A tyrosine in a loop, with a tryptophan and a phenylalanine just before it in the chain, marked the binding site on this target, a DUF7718 domain-containing protein from Chloroflexota. The binder was a 115-residue nanobody, numbered here sequentially rather than by an antibody scheme. Every structure and every verdict on binding came from computation, not experiment.

Target sequence: MTEREFLIYLDPETRLCRYRHYHVSDGKEITEFRIQLEVLVKGEWYAVVRYDTAHGTPHRDILHPNGEQTKDWFEGYSVADVLTIGQSDIMENWPSYRDRFIKEMKK

Starting nanobody: QVQLQESGGGLVQPGGSLRLSCAASGSISIIRFMGWYRQPPGKQREWVATISSNGNTYYADSVKGRFAISRDNAKNTVYLQMNDLKPEDTAVYYCNAIRGRTPSWGQGTQVTVSS

Computed backbone of the complex, before any changes:
């Protein structure tokens, strides 16, 4: 089993938004992952959206400044398919996730 | 809970097009993710495309640029426009819906691409 972990800034000039990645592989397939969008606001990093395999089923968490979460369980999807969906979602939509989170903080 | 009904499958020549539909019933709320898997003959099922209630779309590499997923949130219906069909697209196509912890899968619709 191998583990891989890395972090990529999505806005390299300003470094306020980053993709954090963790996965475990058995050499053939990814068996576990945790990926998330993190946003720096007023000196603190917040997780904004996360896809992970905790609890045995791949799922998405939408995270809010008030601590509430919305969960979407991808029952019946493979781990690899949800990782692909989640990476694409974060890489393509991080500005919208950032803007939503910041807007919610101002309430 | 949620019942899914696929339609639009059939026999088509290579290079042809088909449009699949999948209507969800029994749900009061908008389903946050809907999508398609397919099972080619003698192979394991494979993911095709997924769409969120916000309209964000995700595709497997094998169909990117040829297939387009869309949805009508008021009807909880998802569509798959399949263009430039190839023999390797031959499969039973299954619709799915993600809603809390109660996923739903349809019975499938056959797509056959044959010269």

In the starting model, the nanobody's Tyr37, Thr50, Asn96 and Ile98 surrounded that tyrosine, the target's Tyr77. CDR1 met the target's Arg60 and Asp72, CDR3 ran along Trp73 to Tyr77, and the nanobody's Trp47 and Tyr58 lay against a helix spanning Asp81 to Asn93. This design was the first incumbent, the best so far, on which each variant was built and against which it was judged.

Ile98→Val, in CDR3, was predicted to be a large setback. Isoleucine had touched the target's Phe74 and Tyr77, whereas valine, one carbon smaller, reached only Tyr77. It probably left a gap beside the two rings.

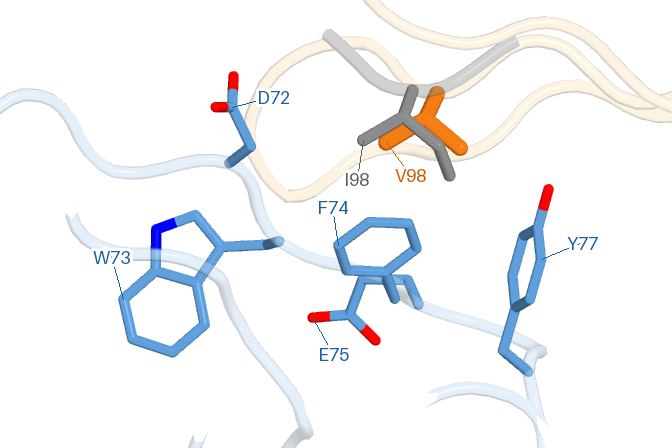
Ile98→Val near the target's Phe74 and Tyr77, with the old side chain gray, the new one orange and target residues blue. These views use one predicted model apiece and draw its polar contacts as dashes; only those that persist from model to model count as bonds in the text.

Incorporating Arg32→Lys in CDR1 was expected to reduce affinity sharply. Arginine, though close to the like-charged Arg60 of the target, had formed a salt bridge with Asp72 and a hydrogen bond to the Lys71 backbone. Lysine merely rested against Asp72, suggesting that positive charge was of little use without a direct polar bond.

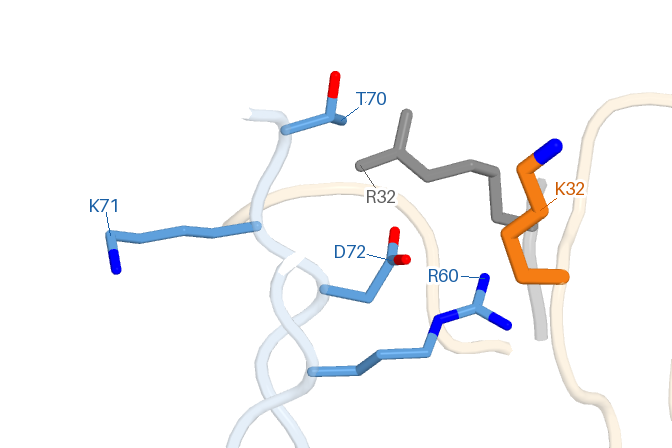
Arg32→Lys beside the target's Arg60, Lys71 and Asp72.

The Thr50→Leu variant's predicted grip was no tighter or looser than before. This CDR2 replacement traded a hydrogen bond to the target's Tyr77 for nonpolar contact with Phe74, Tyr77 and Ile85. Gain and loss apparently balanced, and threonine stayed.

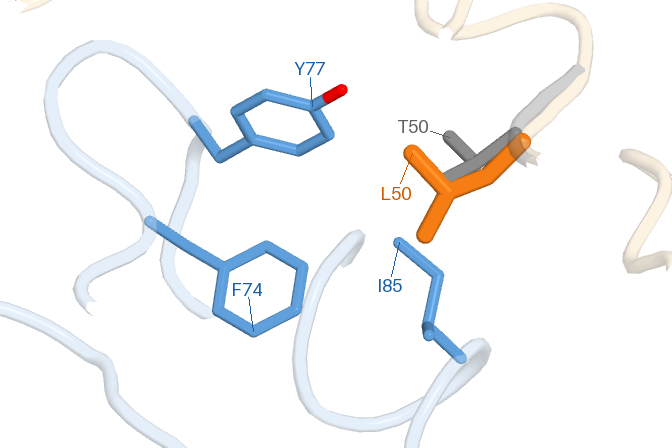
Thr50→Leu among the target's Phe74, Tyr77 and Ile85.

Variant Arg101→Gly, in CDR3, was computed to be strongly affinity-lowering. Arginine had lain against the target's Trp73 and formed a salt bridge with Glu75, while glycine only grazed Lys71 and Trp73. New contacts from the nanobody's Pro103 to Trp73 and from its Trp105 to Tyr77 did not seem to make up for the missing side chain.

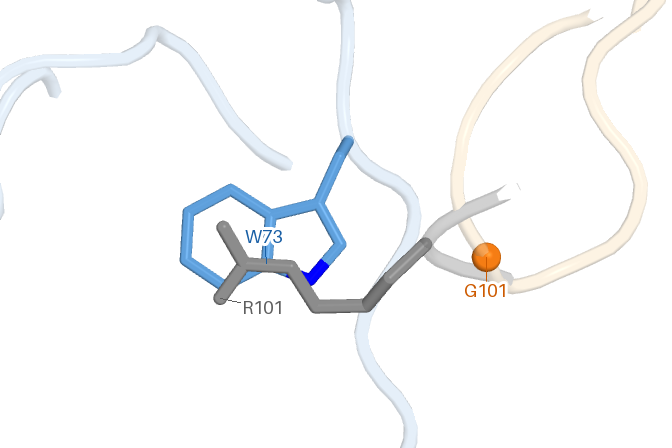
Arg101→Gly near the target's Trp73, with the old binder laid onto the new pose.

Ile98→Leu was a likely setback in the model. Leucine touched the target's Phe74 and Tyr77 just as isoleucine had, so the contacts did not explain the drop. Isoleucine's branching may simply have fitted the space better.

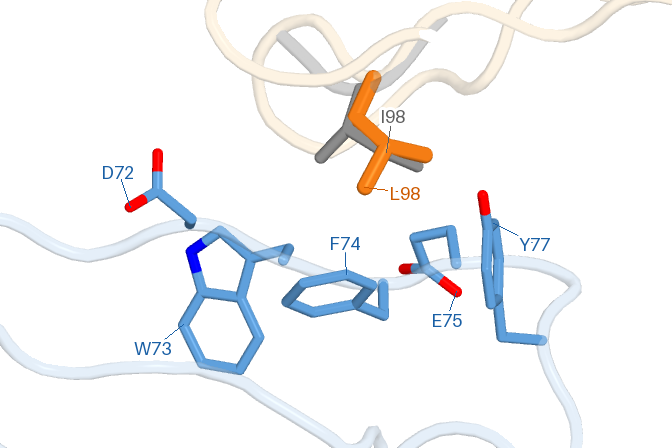
Ile98→Leu near the target's Phe74 and Tyr77.

Incorporating Arg101→Asn was predicted to reduce affinity. Asparagine kept contact with the target's Trp73 but lost the salt bridge to Glu75, while the nanobody's Tyr58 gained a hydrogen bond to Asn93 and its Trp105 met Tyr77. The loss was smaller than with glycine, perhaps because a side chain still covered some of the tryptophan.

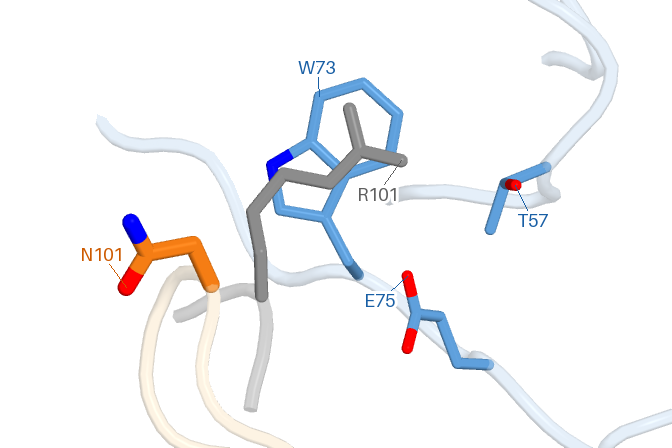
Arg101→Asn beside the target's Trp73 and Glu75.

The Gly100→Ala variant's modelled grip was much looser than before. Both residues only brushed the target's Trp73, leaving no explanation in the contacts. CDR3 may have needed a backbone shape here that glycine adopts more easily.

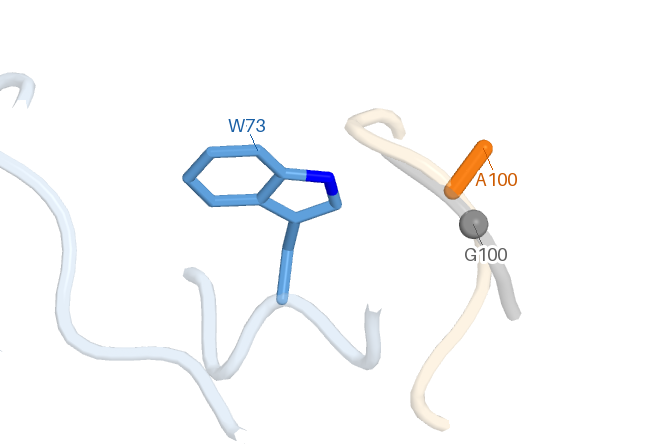
Gly100→Ala next to the target's Trp73.

Variant Arg32→Asn was computed to be affinity-preserving. Asparagine hydrogen-bonded to the target's Asp72 in place of the salt bridge, gave up the bond to Lys71 and removed the like charge near Arg60. Elsewhere, the nanobody's Asn56 bonded to Asn93 and its Gly100 backbone to Asp72 and Trp73, while its Phe33 lost contact with Asp72 and its Arg101 lost the bridge to Glu75. Set beside lysine, this suggested that bonding to Asp72 mattered more than charge. The incumbent kept arginine.

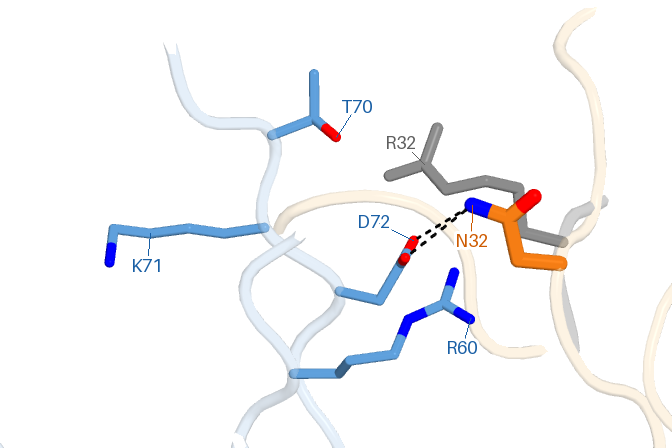
Arg32→Asn beside the target's Arg60, Lys71 and Asp72.

Arg101→Tyr was predicted to be a severe setback. The variant could not be placed reliably on the target, so its contacts were unknown. A rigid ring may have been a poor substitute for a long, flexible chain alongside the target's Trp73.

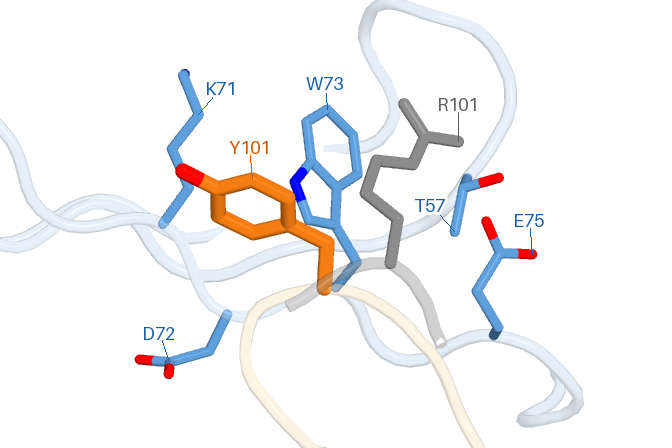
Arg101→Tyr near the target's Trp73 and Glu75, with the variant laid onto the earlier design's pose.

Incorporating Tyr58→His in CDR2 was expected to reduce affinity. Both rings lay against Ile85, Ser88 and Asp89 of the target helix, but histidine hydrogen-bonded to Ser88 instead of Asp89. The nanobody's Asn56 gained contact with Asn93, and its Thr50 lost the bond to Tyr77. A smaller, more polar ring probably suited Ile85 less well.

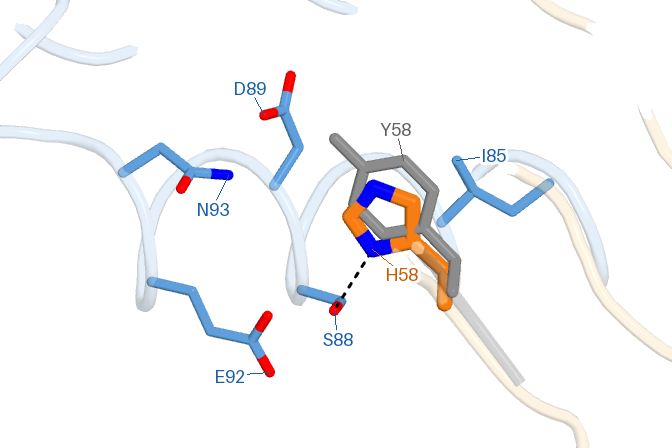
Tyr58→His against the target's Ile85, Ser88 and Asp89.

The Phe33→Tyr variant's predicted grip was far looser than before. In CDR1, phenylalanine had nestled against the target's Arg60, Asp72 and Phe74. Tyrosine kept the latter two and met Arg60 through a hydrogen bond instead. Its hydroxyl may have been too costly to fit or to strip of water.

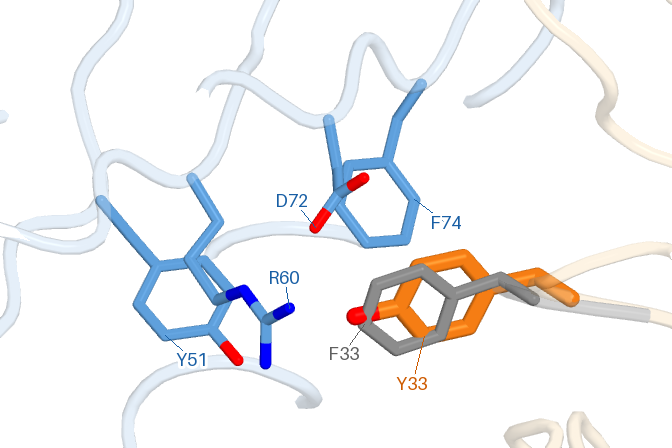
Phe33→Tyr among the target's Arg60, Asp72 and Phe74.

Variant Tyr58→Leu was computed to be strongly affinity-lowering. No dependable bound arrangement emerged, so the cause remained uncertain. A branched aliphatic chain perhaps could not cover the target's Ile85, Ser88 and Asp89 as the flat ring had.

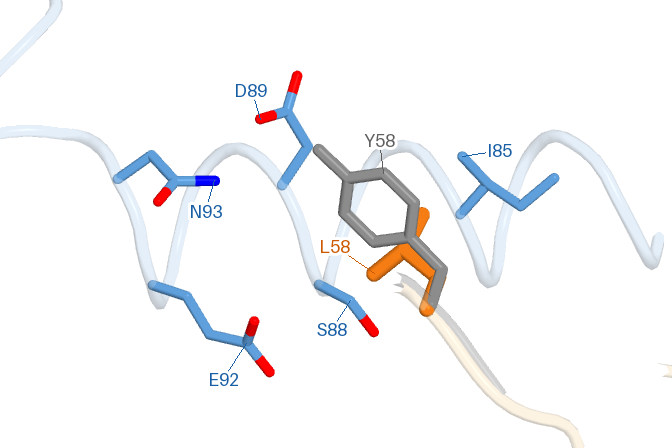
Tyr58→Leu near the target's Ile85, Ser88 and Asp89, with the variant laid onto the earlier design's pose.

Thr57→Asn, in CDR2, was a likely setback by prediction. Threonine had only skimmed the target's Glu92, and asparagine made no consistent contact. So small a difference hardly explained the result, although threonine may have helped hold the local backbone in shape.

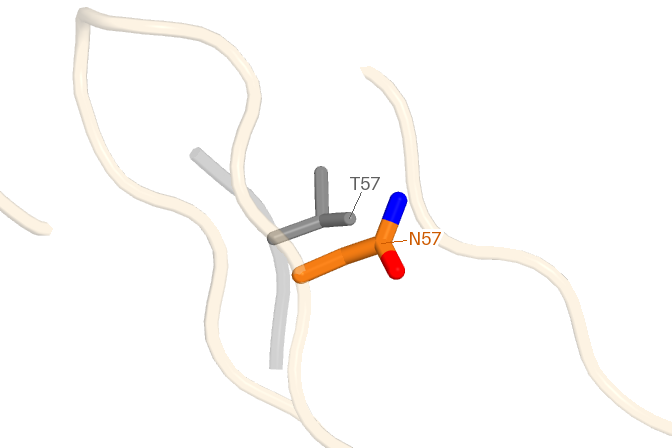
Thr57→Asn, with no target residue close enough to be drawn.

Incorporating Pro103→Arg in CDR3 was predicted to reduce affinity greatly. Proline had rested against the target's Glu75. Arginine kept that contact, reached Gly76 and hydrogen-bonded to its backbone, but formed no salt bridge with the glutamate. The added contacts did not account for the loss; the long, charged chain may have been awkward to accommodate.

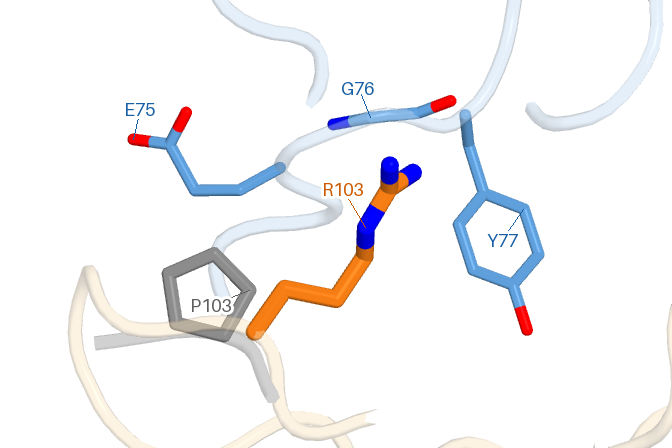
Pro103→Arg beside the target's Glu75 and Gly76.

The Tyr58→Trp variant's modelled grip was much looser than before. Tryptophan still covered the target's Ile85, Ser88 and Asp89, and exchanged the hydrogen bond to Asp89 for bonds to Ser88 and the Ile85 backbone. The double ring was possibly too bulky to sit comfortably against the helix.

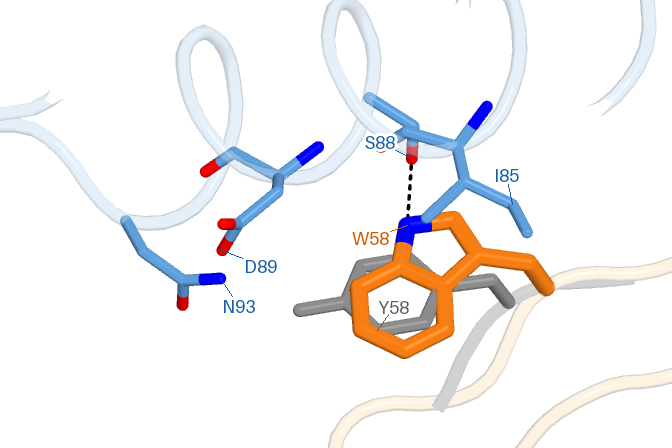
Tyr58→Trp against the target's Ile85, Ser88 and Asp89.

Variant Tyr58→Phe was computed to be affinity-enhancing and became the incumbent. Phenylalanine retained the contacts with the target's Ile85, Ser88 and Asp89 while giving up the hydrogen bond to Asp89. That bond may not have repaid the cost of taking the hydroxyl out of water. Together with histidine, leucine and tryptophan, this pointed to a preference for a flat, nonpolar, six-membered ring.

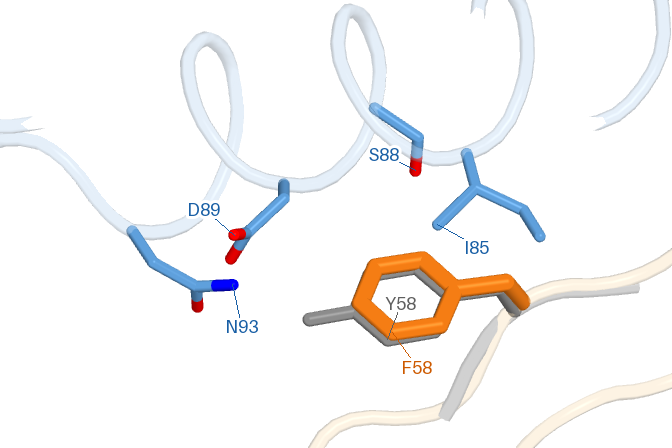
Tyr58→Phe against the target's Ile85, Ser88 and Asp89.

Pro103→Thr, added to the Phe58 incumbent, was predicted to be an improvement and was carried forward. Threonine kept proline's contact with the target's Glu75 and added hydrogen bonds to the backbone of Trp73 and Glu75. The nanobody's Arg45 also bonded to the Gly76 backbone, its Ile98 touched Asp72, and its Gly100 backbone bonded to Asp72. Its Arg32 lost the bond to Lys71, and its Arg101 the bridge to Glu75. Unlike arginine, a short side chain with a hydroxyl seemed to fit closely against this stretch of target backbone.

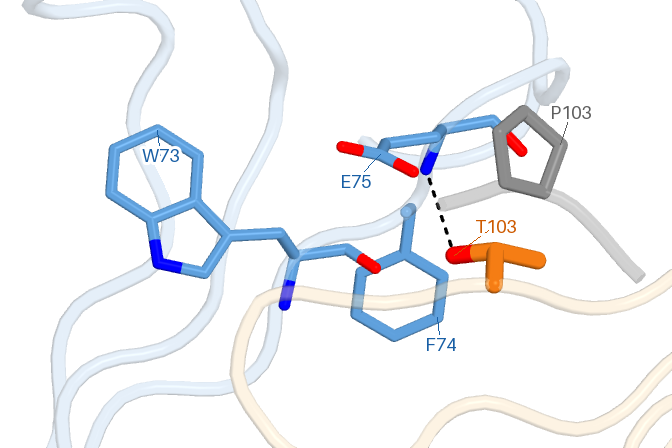
Pro103→Thr beside the target's Trp73, Phe74 and Glu75.

The best design overall carried Tyr58→Phe and Pro103→Thr. Its interface was modelled with confidence, and it was predicted to bind far better than the starting nanobody.

Final nanobody: QVQLQESGGGLVQPGGSLRLSCAASGSISIIRFMGWYRQPPGKQREWVATISSNGNTFYADSVKGRFAISRDNAKNTVYLQMNDLKPEDTAVYYCNAIRGRTTSWGQGTQVTVSS

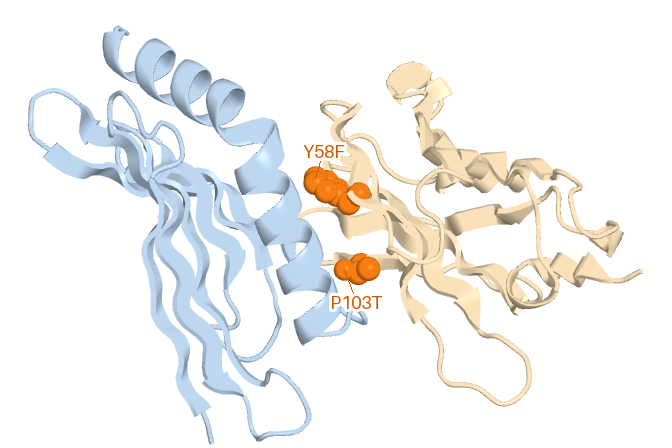
The whole final complex, with the target pale blue, the binder pale orange and the side chains of Tyr58→Phe and Pro103→Thr as orange spheres.

Taken together, the predictions favored a binder that covered the target's aromatic residues and helix with closely fitting side chains. They preferred plain phenylalanine at nanobody position 33, against the target's Arg60 and Phe74, and at 58, against the helix. Position 98 called for isoleucine beside the target's Phe74 and Tyr77, while 50 accepted either threonine or leucine. The nanobody's Tyr37, Trp47, Asn96 and Trp105 also lined the interface but were never varied.

Among the polar positions, the predictions favored arginine or asparagine at 32, each able to bond to the target's Asp72, and threonine at 103 to engage the backbone of Trp73 and Glu75. They also favored keeping the nanobody's Thr57, Gly100 and Arg101. Arg101 probably mattered for its fit against Trp73, since the best design did without its salt bridge.

The replacements to avoid, by these predictions, were a hydroxyl on the ring at 33, a smaller, larger or nonaromatic residue at 58, valine or leucine at 98, lysine at 32 and arginine at 103. Several of these formed new hydrogen bonds and still lost predicted affinity, so an extra bond appeared to help only when the side chain also fitted its place.